Fitting a nanobody to a carrier domain

Greasy side chains and charged groups make different demands on a binder. The first need to be covered closely, while the second need a polar partner to replace the water they lose. The site studied here, on a carrier domain-containing protein from Verrucomicrobiaceae, posed both problems at once, with leucines and isoleucines on its helices lying near acidic side chains and exposed loop backbone.

The target sequence: MSSNPNRDPETLRRTLLTLVNEELPRLHGRTPQDWPPVSSDTQLFETGRLDSLSILHLIGAIEDHTGQPVPDWLVSMKYFQSIETITQTFGHEPTHSNA

The starting binder, a 126-residue nanobody: QVQLVESGGGLVQAGGSLRLSCAASGNLFDVYSIGWYRQTPGSQRELVATILGYKDTYAGNTNYVDSVKGRFTISGDNAKNTVYLQMSSLKPEDTAVYYCNLREINIDEFASYKYWGQGTQVTVSS

Structure prediction before any mutation:
Amino acid sequence: MSSNPNRDPETLRRTLLTLVNEELPRLHGRTPQDWPPVSSDTQLFETGRLDSLSILHLIGAIEDHTGQPVPDWLVSMKYFQSIETITQTFGHEPTHSNA
Amino acid sequence: QVQLVESGGGLVQAGGSLRLSCAASGNLFDVYSIGWYRQTPGSQRELVATILGYKDTYAGNTNYVDSVKGRFTISGDNAKNTVYLQMSSLKPEDTAVYYCNLREINIDEFASYKYWGQGTQVTVSS
Repeated sequence: MSSNPNRDPETLRRTLLTLVNEELPRLHGRTPQDWPPVSSDTQLFETGRLDSLSILHLIGAIEDHTGQPVPDWLVSMKYFQSIETITQTFGHEPTHSNA
Repeated sequence: QVQLVESGGGLVQAGGSLRLSCAASGNLFDVYSIGWYRQTPGSQRELVATILGYKDTYAGNTNYVDSVKGRFTISGDNAKNTVYLQMSSLKPEDTAVYYCNLREINIDEFASYKYWGQGTQVTVSS
């Protein structure tokens, strides 16, 4: 019985770093001079880069990782402060997420 | 408020095809995510496929769970405010209630609003 490596926090962290540093700048027509790469600790709201589209992309990546819908109450500044915060909140397999 | 109505479910033999529809109505924001989740008894709802929508078009940014890639296609018809899930090469493990879901973000409040349809049953016989 093999493990499920797609459900570990490091996989989510790498996915989110790629999304924020490569995919979102492309979608917004930005260069690395405009949008320098962030680290996992960067406070995402202070970058000035988040909009409704970017947040929906982040949620999509989280849901692809977990396989389950993200509850509305977890979509907040508290839980979306940084890639690290998102990873700690969503990177582990949830035990009970039925609503 | 947003309302979602699913249709197109039913009974189909393994290897067959179905097309699910989800019609959205009400006051939609300019940007939203819409798509499909599925659930079997005793399990959590799982992602199937989503697509990003704009007020006048669908962006084509799609997301699929690995188990359906190559078999299912999500698409939209903006004139009808409707998204479709074309399901091909169906397997018994695809048997589930399929729920349409739409998500909007109010960026000024940093708040998420999700809306669920009532679900449509898909049953794939072996």

Every structure and binding outcome described here was computed, and none was measured. Residues are numbered sequentially along each chain, not by an antibody scheme.

In the starting model, the nanobody's CDR1 and CDR2 lay against the target's L53, L56 and H57. CDR3 ran from the target's D51 across I55 to D72 and M77, and framework residues met E63 and the loop from G67 to P69. A script chose the mutations, and each step was made on and compared with the baseline, meaning the best design up to that point.

Step 1. With L52->I in the binder, the complex was predicted to be more stable. This CDR2 residue rested against the target's L56 and H57 both before and after. Isoleucine branches closer to the backbone than leucine and may have suited that helix surface better, but the contacts alone did not explain the gain. The variant became the baseline.

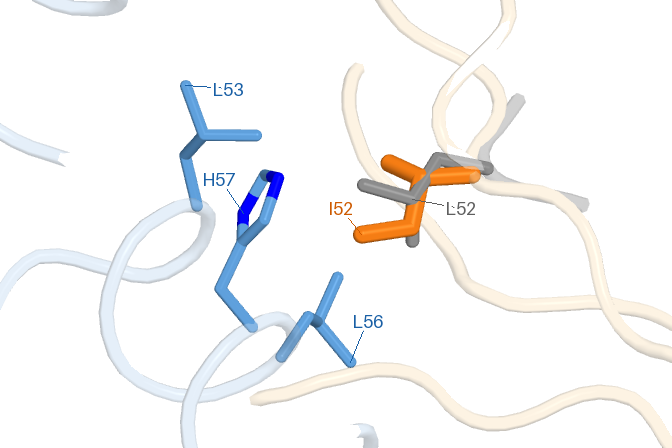
L52->I beside the target's L53, L56 and H57, with the old side chain in gray, the new one in orange and target residues in blue. Here and below, any dashes link polar atoms that lie close in one sampled model; the discussion ignores those that don't recur across predictions.

Step 2. The R103->N variant probably bound far worse. In CDR3, arginine had laid its long stem against the target's L56 and I59, formed salt bridges with E63 and D72, and hydrogen-bonded to the backbone of V70. The variant could not be placed reliably on the target. Asparagine is short and neutral, so it presumably could neither span the hydrophobic patch nor balance the acids. R103 stayed.

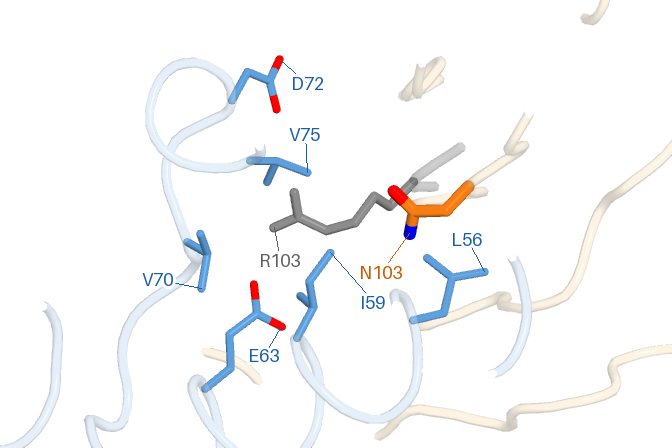
R103->N with the target's L56, I59, E63, V70 and D72.

Step 3. Given I107->K + F110->Y, the design was expected to fall far short of the baseline. In CDR3, I107 had touched the target's D51, and F110 had sat among I55, V75, S76, M77 and F80. No trustworthy binding arrangement emerged for the variant. Burying a new charge or hydroxyl can be costly, but either mutation could have been responsible, and both were dropped.

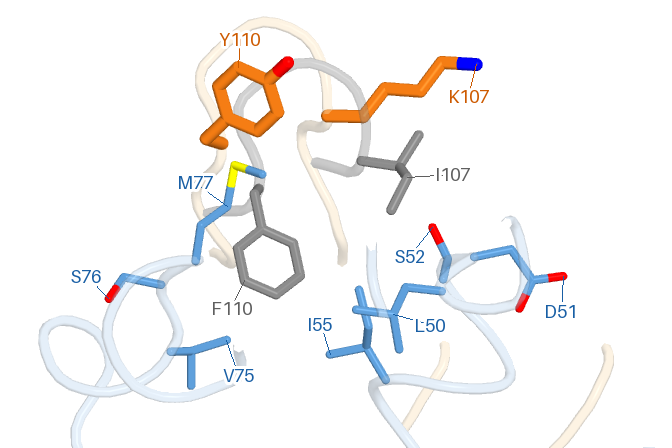
I107->K + F110->Y laid onto the earlier design's pose, near the target's D51, I55, V75 and M77.

Step 4. The modelled grip of the V31->T variant neither tightened nor loosened appreciably. Valine in CDR1 had touched the target's L53 and L56, whereas threonine touched S52 and L53. The two side chains have nearly the same shape, and this spot seemed indifferent to trading a methyl for a hydroxyl. The baseline kept V31.

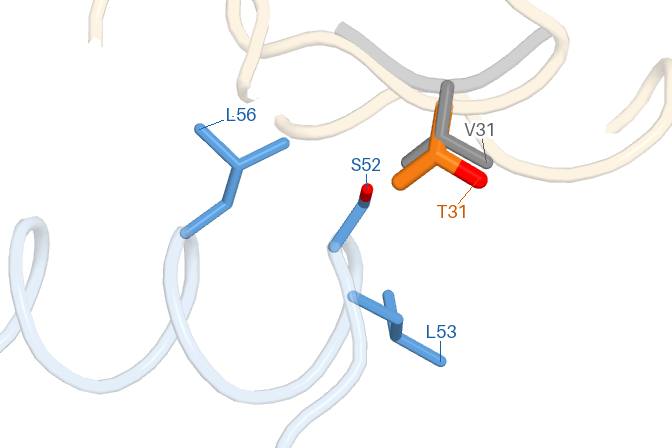
V31->T next to the target's S52, L53 and L56.

Step 5. Once I34->M + F110->L were in the sequence, predicted affinity was higher. Position 34 in CDR1 made no lasting contact with the target as either residue. L110 kept phenylalanine's contacts with the target's I55, V75, S76 and M77, and in this model reached F45 in place of F80. The binder's I107 also picked up the target's L50. Leucine may have let CDR3 settle more closely, although an indirect effect of M34 could not be excluded. Both were carried forward.

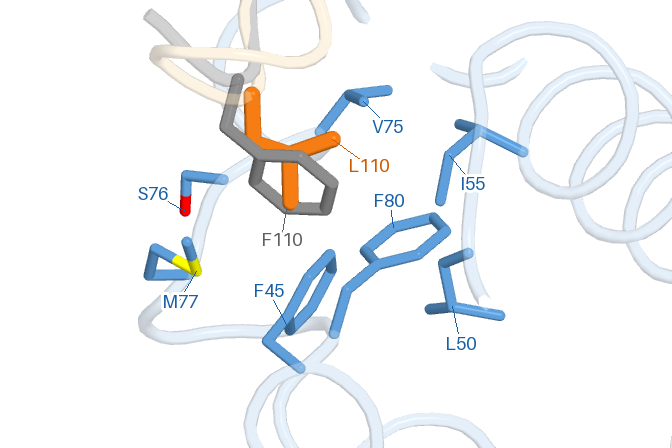
F110->L among the target's F45, I55, V75, M77 and F80.

Step 6. With I107->S, the computed complex was less stable. Isoleucine had covered the target's L50, D51 and I55, but serine touched only D51, and the binder's L110 lost F45 as well. Serine was probably too small to maintain contact across this part of the site, and it was not kept.

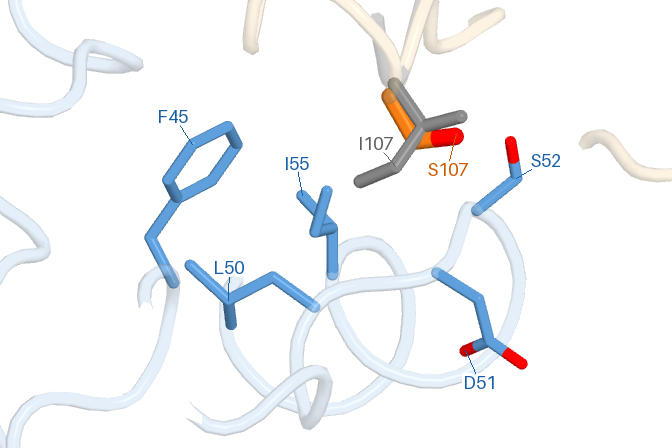
I107->S near the target's L50, D51 and I55.

Step 7. The S112->I + Y113->N variant was likely a far weaker binder. At CDR3 position 112, isoleucine still touched the target's D72 and V75 but could not make serine's hydrogen bond to D72. Y113 had only grazed D72, and asparagine made no consistent contact. The binder's K114 gained a salt bridge to D72, yet in the framework Y37 lost the target's E63 and L47 lost its backbone hydrogen bond to G67. This suggested a wider shift of the binder, which could not be pinned on either mutation alone. Neither was retained.

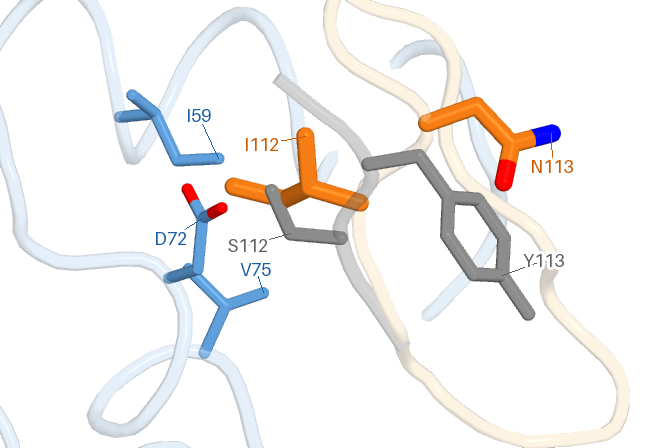
S112->I + Y113->N with the target's I59, D72 and V75.

Step 8. Given I105->F, binding was expected to fall well below the baseline. This CDR3 isoleucine had fitted against the target's S52, I55 and L56. Phenylalanine kept the backbone hydrogen bond to S52, but its ring lay against I55 and V75. Meanwhile the binder's I107 lost I55, and L110 lost I55 and V75. The ring apparently crowded out its own neighbours, which a new framework contact between Q44 and the target's Q68 did not offset. I105 remained.

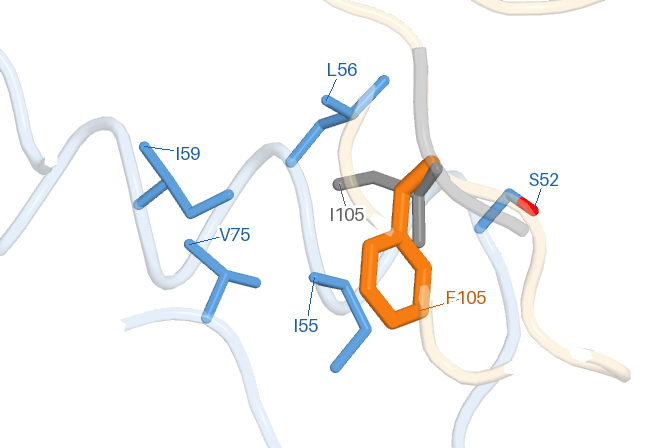
I105->F beside the target's S52, I55, L56 and V75.

Step 9. The predicted grip of the V31->Y + Y32->L variant loosened. In CDR1, position 31 still met the target's L53, and position 32 still only brushed L56. The losses lay elsewhere, as the binder's Y37 no longer pressed against the target's E63 and I107 left L50. The local contacts offered no clear cause, and the pair was discarded.

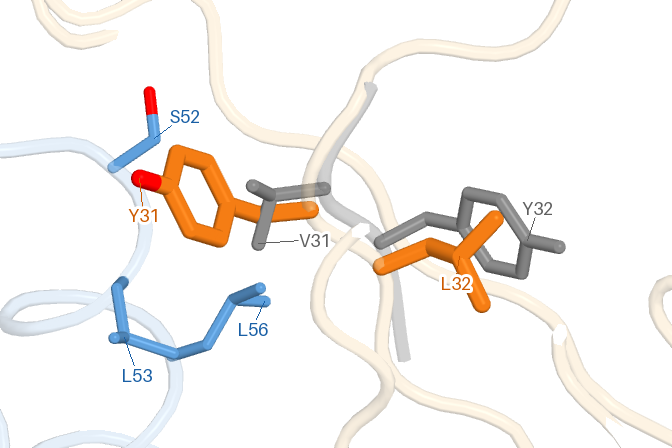
V31->Y + Y32->L near the target's S52, L53 and L56.

Step 10. Once I107->Q was in place, computed affinity was about unchanged. Glutamine gave up the target's L50 and I55, but it lay against D51 and S52 and hydrogen-bonded to both the side chain and backbone of S52. Those bonds plausibly made up for the lost hydrophobic contact, as serine had not. The binder's L110 again lost F45, so that loss was unlikely to explain step 6 by itself. The baseline kept I107.

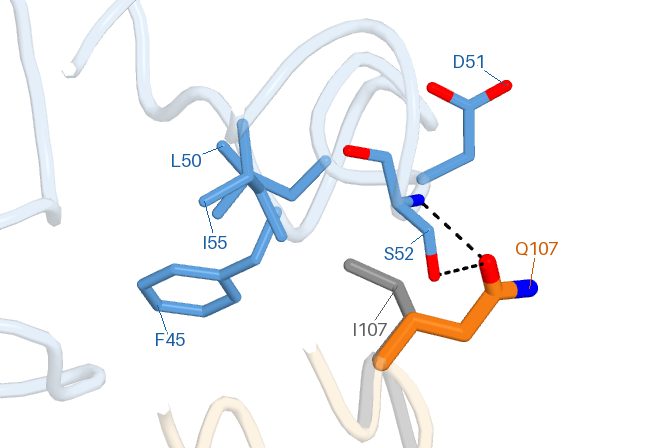
I107->Q with the target's L50, D51, S52 and I55.

Step 11. With K114->S, the complex was predicted to gain stability. Lysine in CDR3 had leaned on the target's D72 and hydrogen-bonded to the backbone of V70. Serine gave up those contacts, kept the backbone hydrogen bond to D72, and added a side-chain hydrogen bond to it. A short hydroxyl has little flexibility to lose on binding, which may have made it a better partner for the acid than a long, mobile cation. S114 joined the baseline.

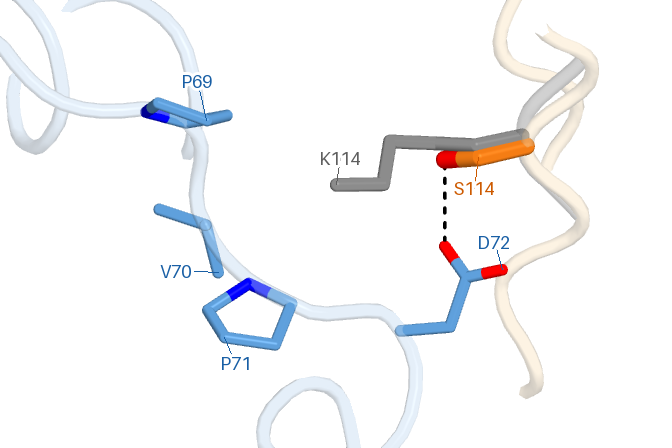
K114->S alongside the target's P69, V70, P71 and D72.

Step 12. The Y32->N + I105->V variant probably bound about equally well. Asparagine at CDR1 position 32 skimmed the target's L56, as tyrosine had. Valine preserved isoleucine's contacts with the target's S52, I55 and L56, including the backbone hydrogen bond. Unlike phenylalanine, a slightly smaller branched residue seemed to fit here, at least in this pairing. The baseline did not change.

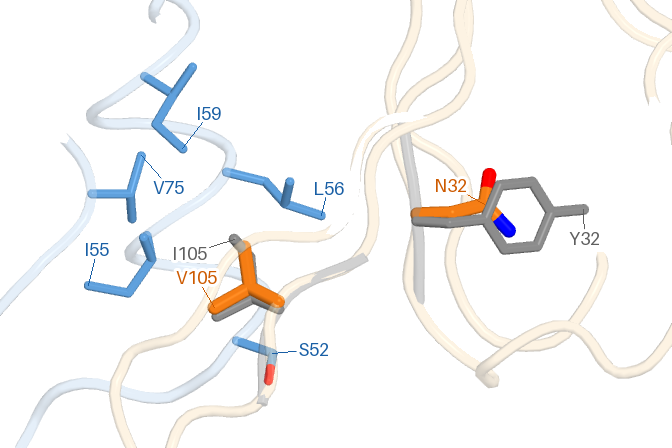
Y32->N + I105->V near the target's S52, I55 and L56.

Step 13. Given S114->R, the variant was expected to fall short of the baseline. Arginine regained the bond to the target's V70 backbone that lysine had made, but lost serine's side-chain bond to D72 and formed no salt bridge. The framework's N63 also lost its hydrogen bond to the target's G60. As with lysine, positive charge near an acid seemed to be worth less than a well-placed hydroxyl, and S114 stayed.

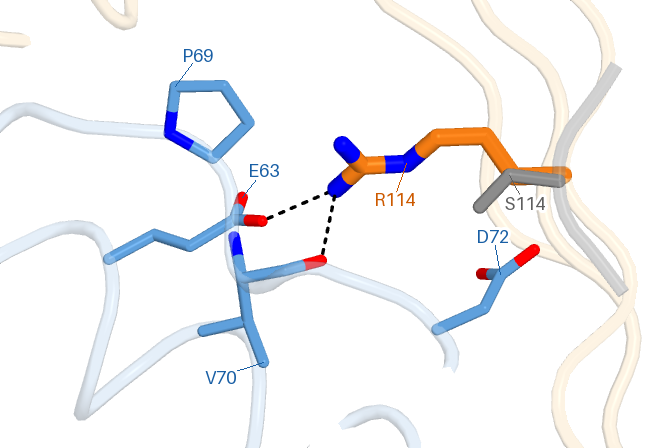
S114->R with the target's E63, P69, V70 and D72.

Step 14. The grip of the I107->M variant was modelled as essentially the same. Methionine left the target's L50, kept D51 and I55, and reached F45 and S52, while the binder's I105 lost its backbone hydrogen bond to S52. Gains and losses appeared to cancel, so I107 was retained.

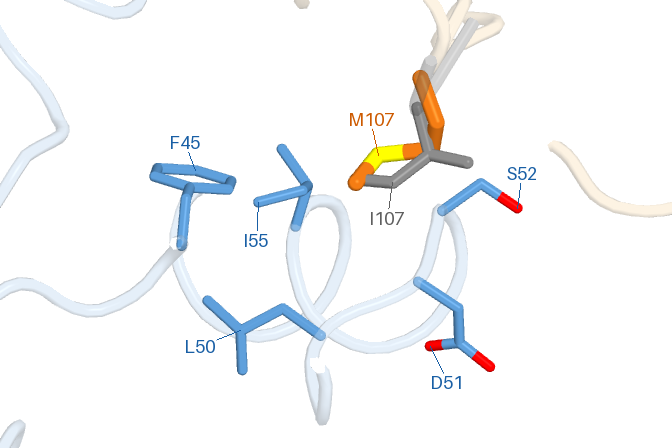
I107->M among the target's F45, L50, D51, S52 and I55.

Step 15. Once L110->I was introduced, predicted affinity held roughly level. In the baseline model, leucine touched the target's F45, I55, V75, S76, M77 and F80, whereas isoleucine kept only F45, S76 and M77. The contacts did not explain why this cost so little, though the pocket still received a hydrophobic side chain of the same size. L110 stayed.

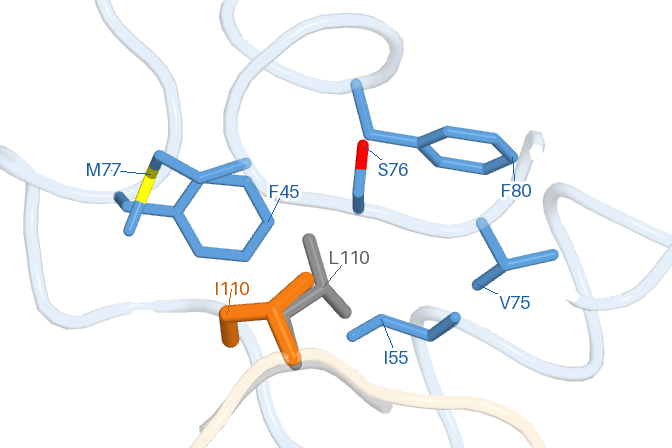
L110->I surrounded by the target's F45, I55, V75, S76, M77 and F80.

Step 16. With V31->M, the computed complex was about as stable as before. Methionine extended valine's contact with the target's L53 to S52 and L56. The extra coverage may have been offset by the cost of ordering a flexible side chain, and the mutation was not adopted.

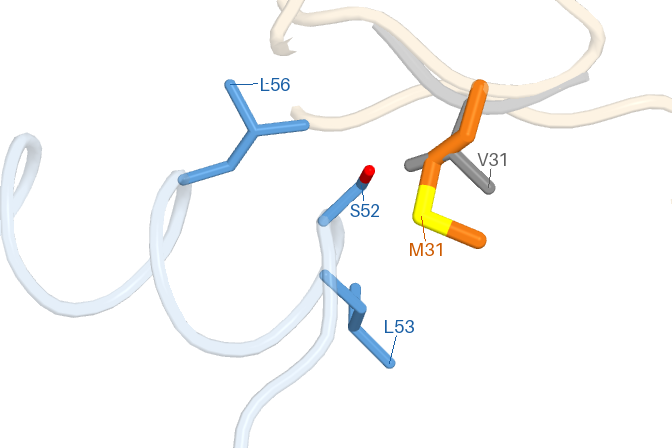
V31->M against the target's S52, L53 and L56.

Step 17. The V31->T variant, now made on the updated baseline, probably bound about as well as its parent. Threonine touched only the target's L53, just as valine did. This agreed with step 4 in suggesting that the contact tolerated some polarity. V31 was kept.

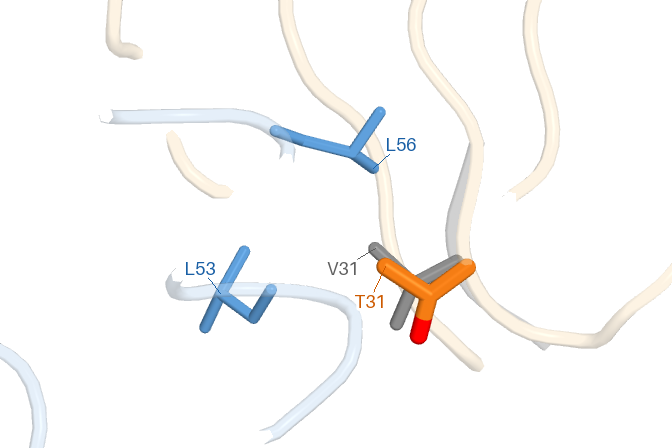
V31->T beside the target's L53 and L56.

Step 18. Given Y54->Q + S114->H, the design was expected to bind less well than the baseline. In CDR2, Y54 had no stable target contact, and glutamine only grazed the target's L53. Histidine kept serine's backbone and side-chain hydrogen bonds to the target's D72 and also rested against it. These contacts did not account for the decline, which could have come from either mutation. Both were left out.

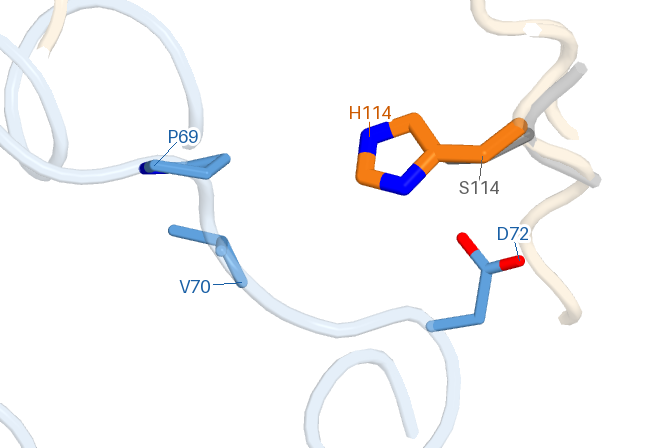
S114->H with the target's P69, V70 and D72.

The best design overall was the one reached in step 11, carrying I34->M + L52->I + F110->L + K114->S. It was predicted to bind far better than the starting nanobody, and its interface was modelled with confidence.

The final sequence: QVQLVESGGGLVQAGGSLRLSCAASGNLFDVYSMGWYRQTPGSQRELVATIIGYKDTYAGNTNYVDSVKGRFTISGDNAKNTVYLQMSSLKPEDTAVYYCNLREINIDELASYSYWGQGTQVTVSS

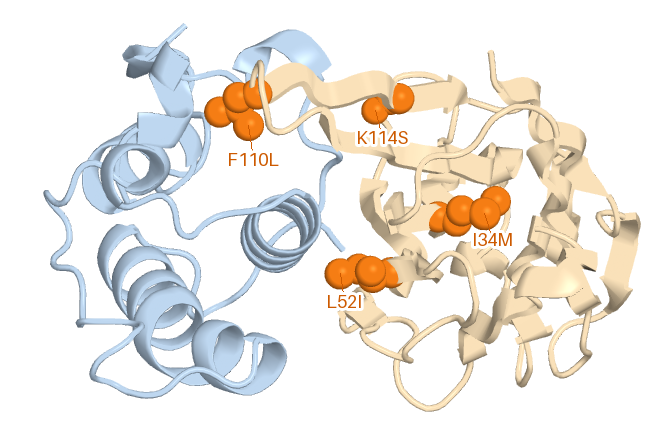
The whole final complex, with the target in pale blue, the binder in pale orange and the side chains that differ from the start as orange spheres.

For this target, the predictions favored an interface built around CDR3. Arginine at binder position 103 served both sides of the site's chemistry, covering the target's L56 and I59 while pairing with E63 and D72. Around the target's I55, the models favored a compact branched residue at 105 and a medium aliphatic one at 110, although leucine's gain there came together with M34. Position 107 accepted isoleucine, methionine or glutamine, each able to do more than touch the target's D51. Serines at 112 and 114 supplied hydrogen bonds to the target's D72, with the evidence clearest for 114.

Outside CDR3, the predictions preferred isoleucine to leucine at 52, against the target's L56 and H57, while position 31 took valine, threonine or methionine about equally. The framework contacts of Y37, L47 and N63 with the target's E63, G67 and G60 looked worth preserving, since their loss accompanied weaker predicted binding. The models argued against a short neutral residue at 103, an aromatic ring at 105, a very small side chain at 107 and a long cation at 114. They also disfavored I107->K + F110->Y, S112->I + Y113->N, V31->Y + Y32->L and Y54->Q + S114->H, but only as pairs.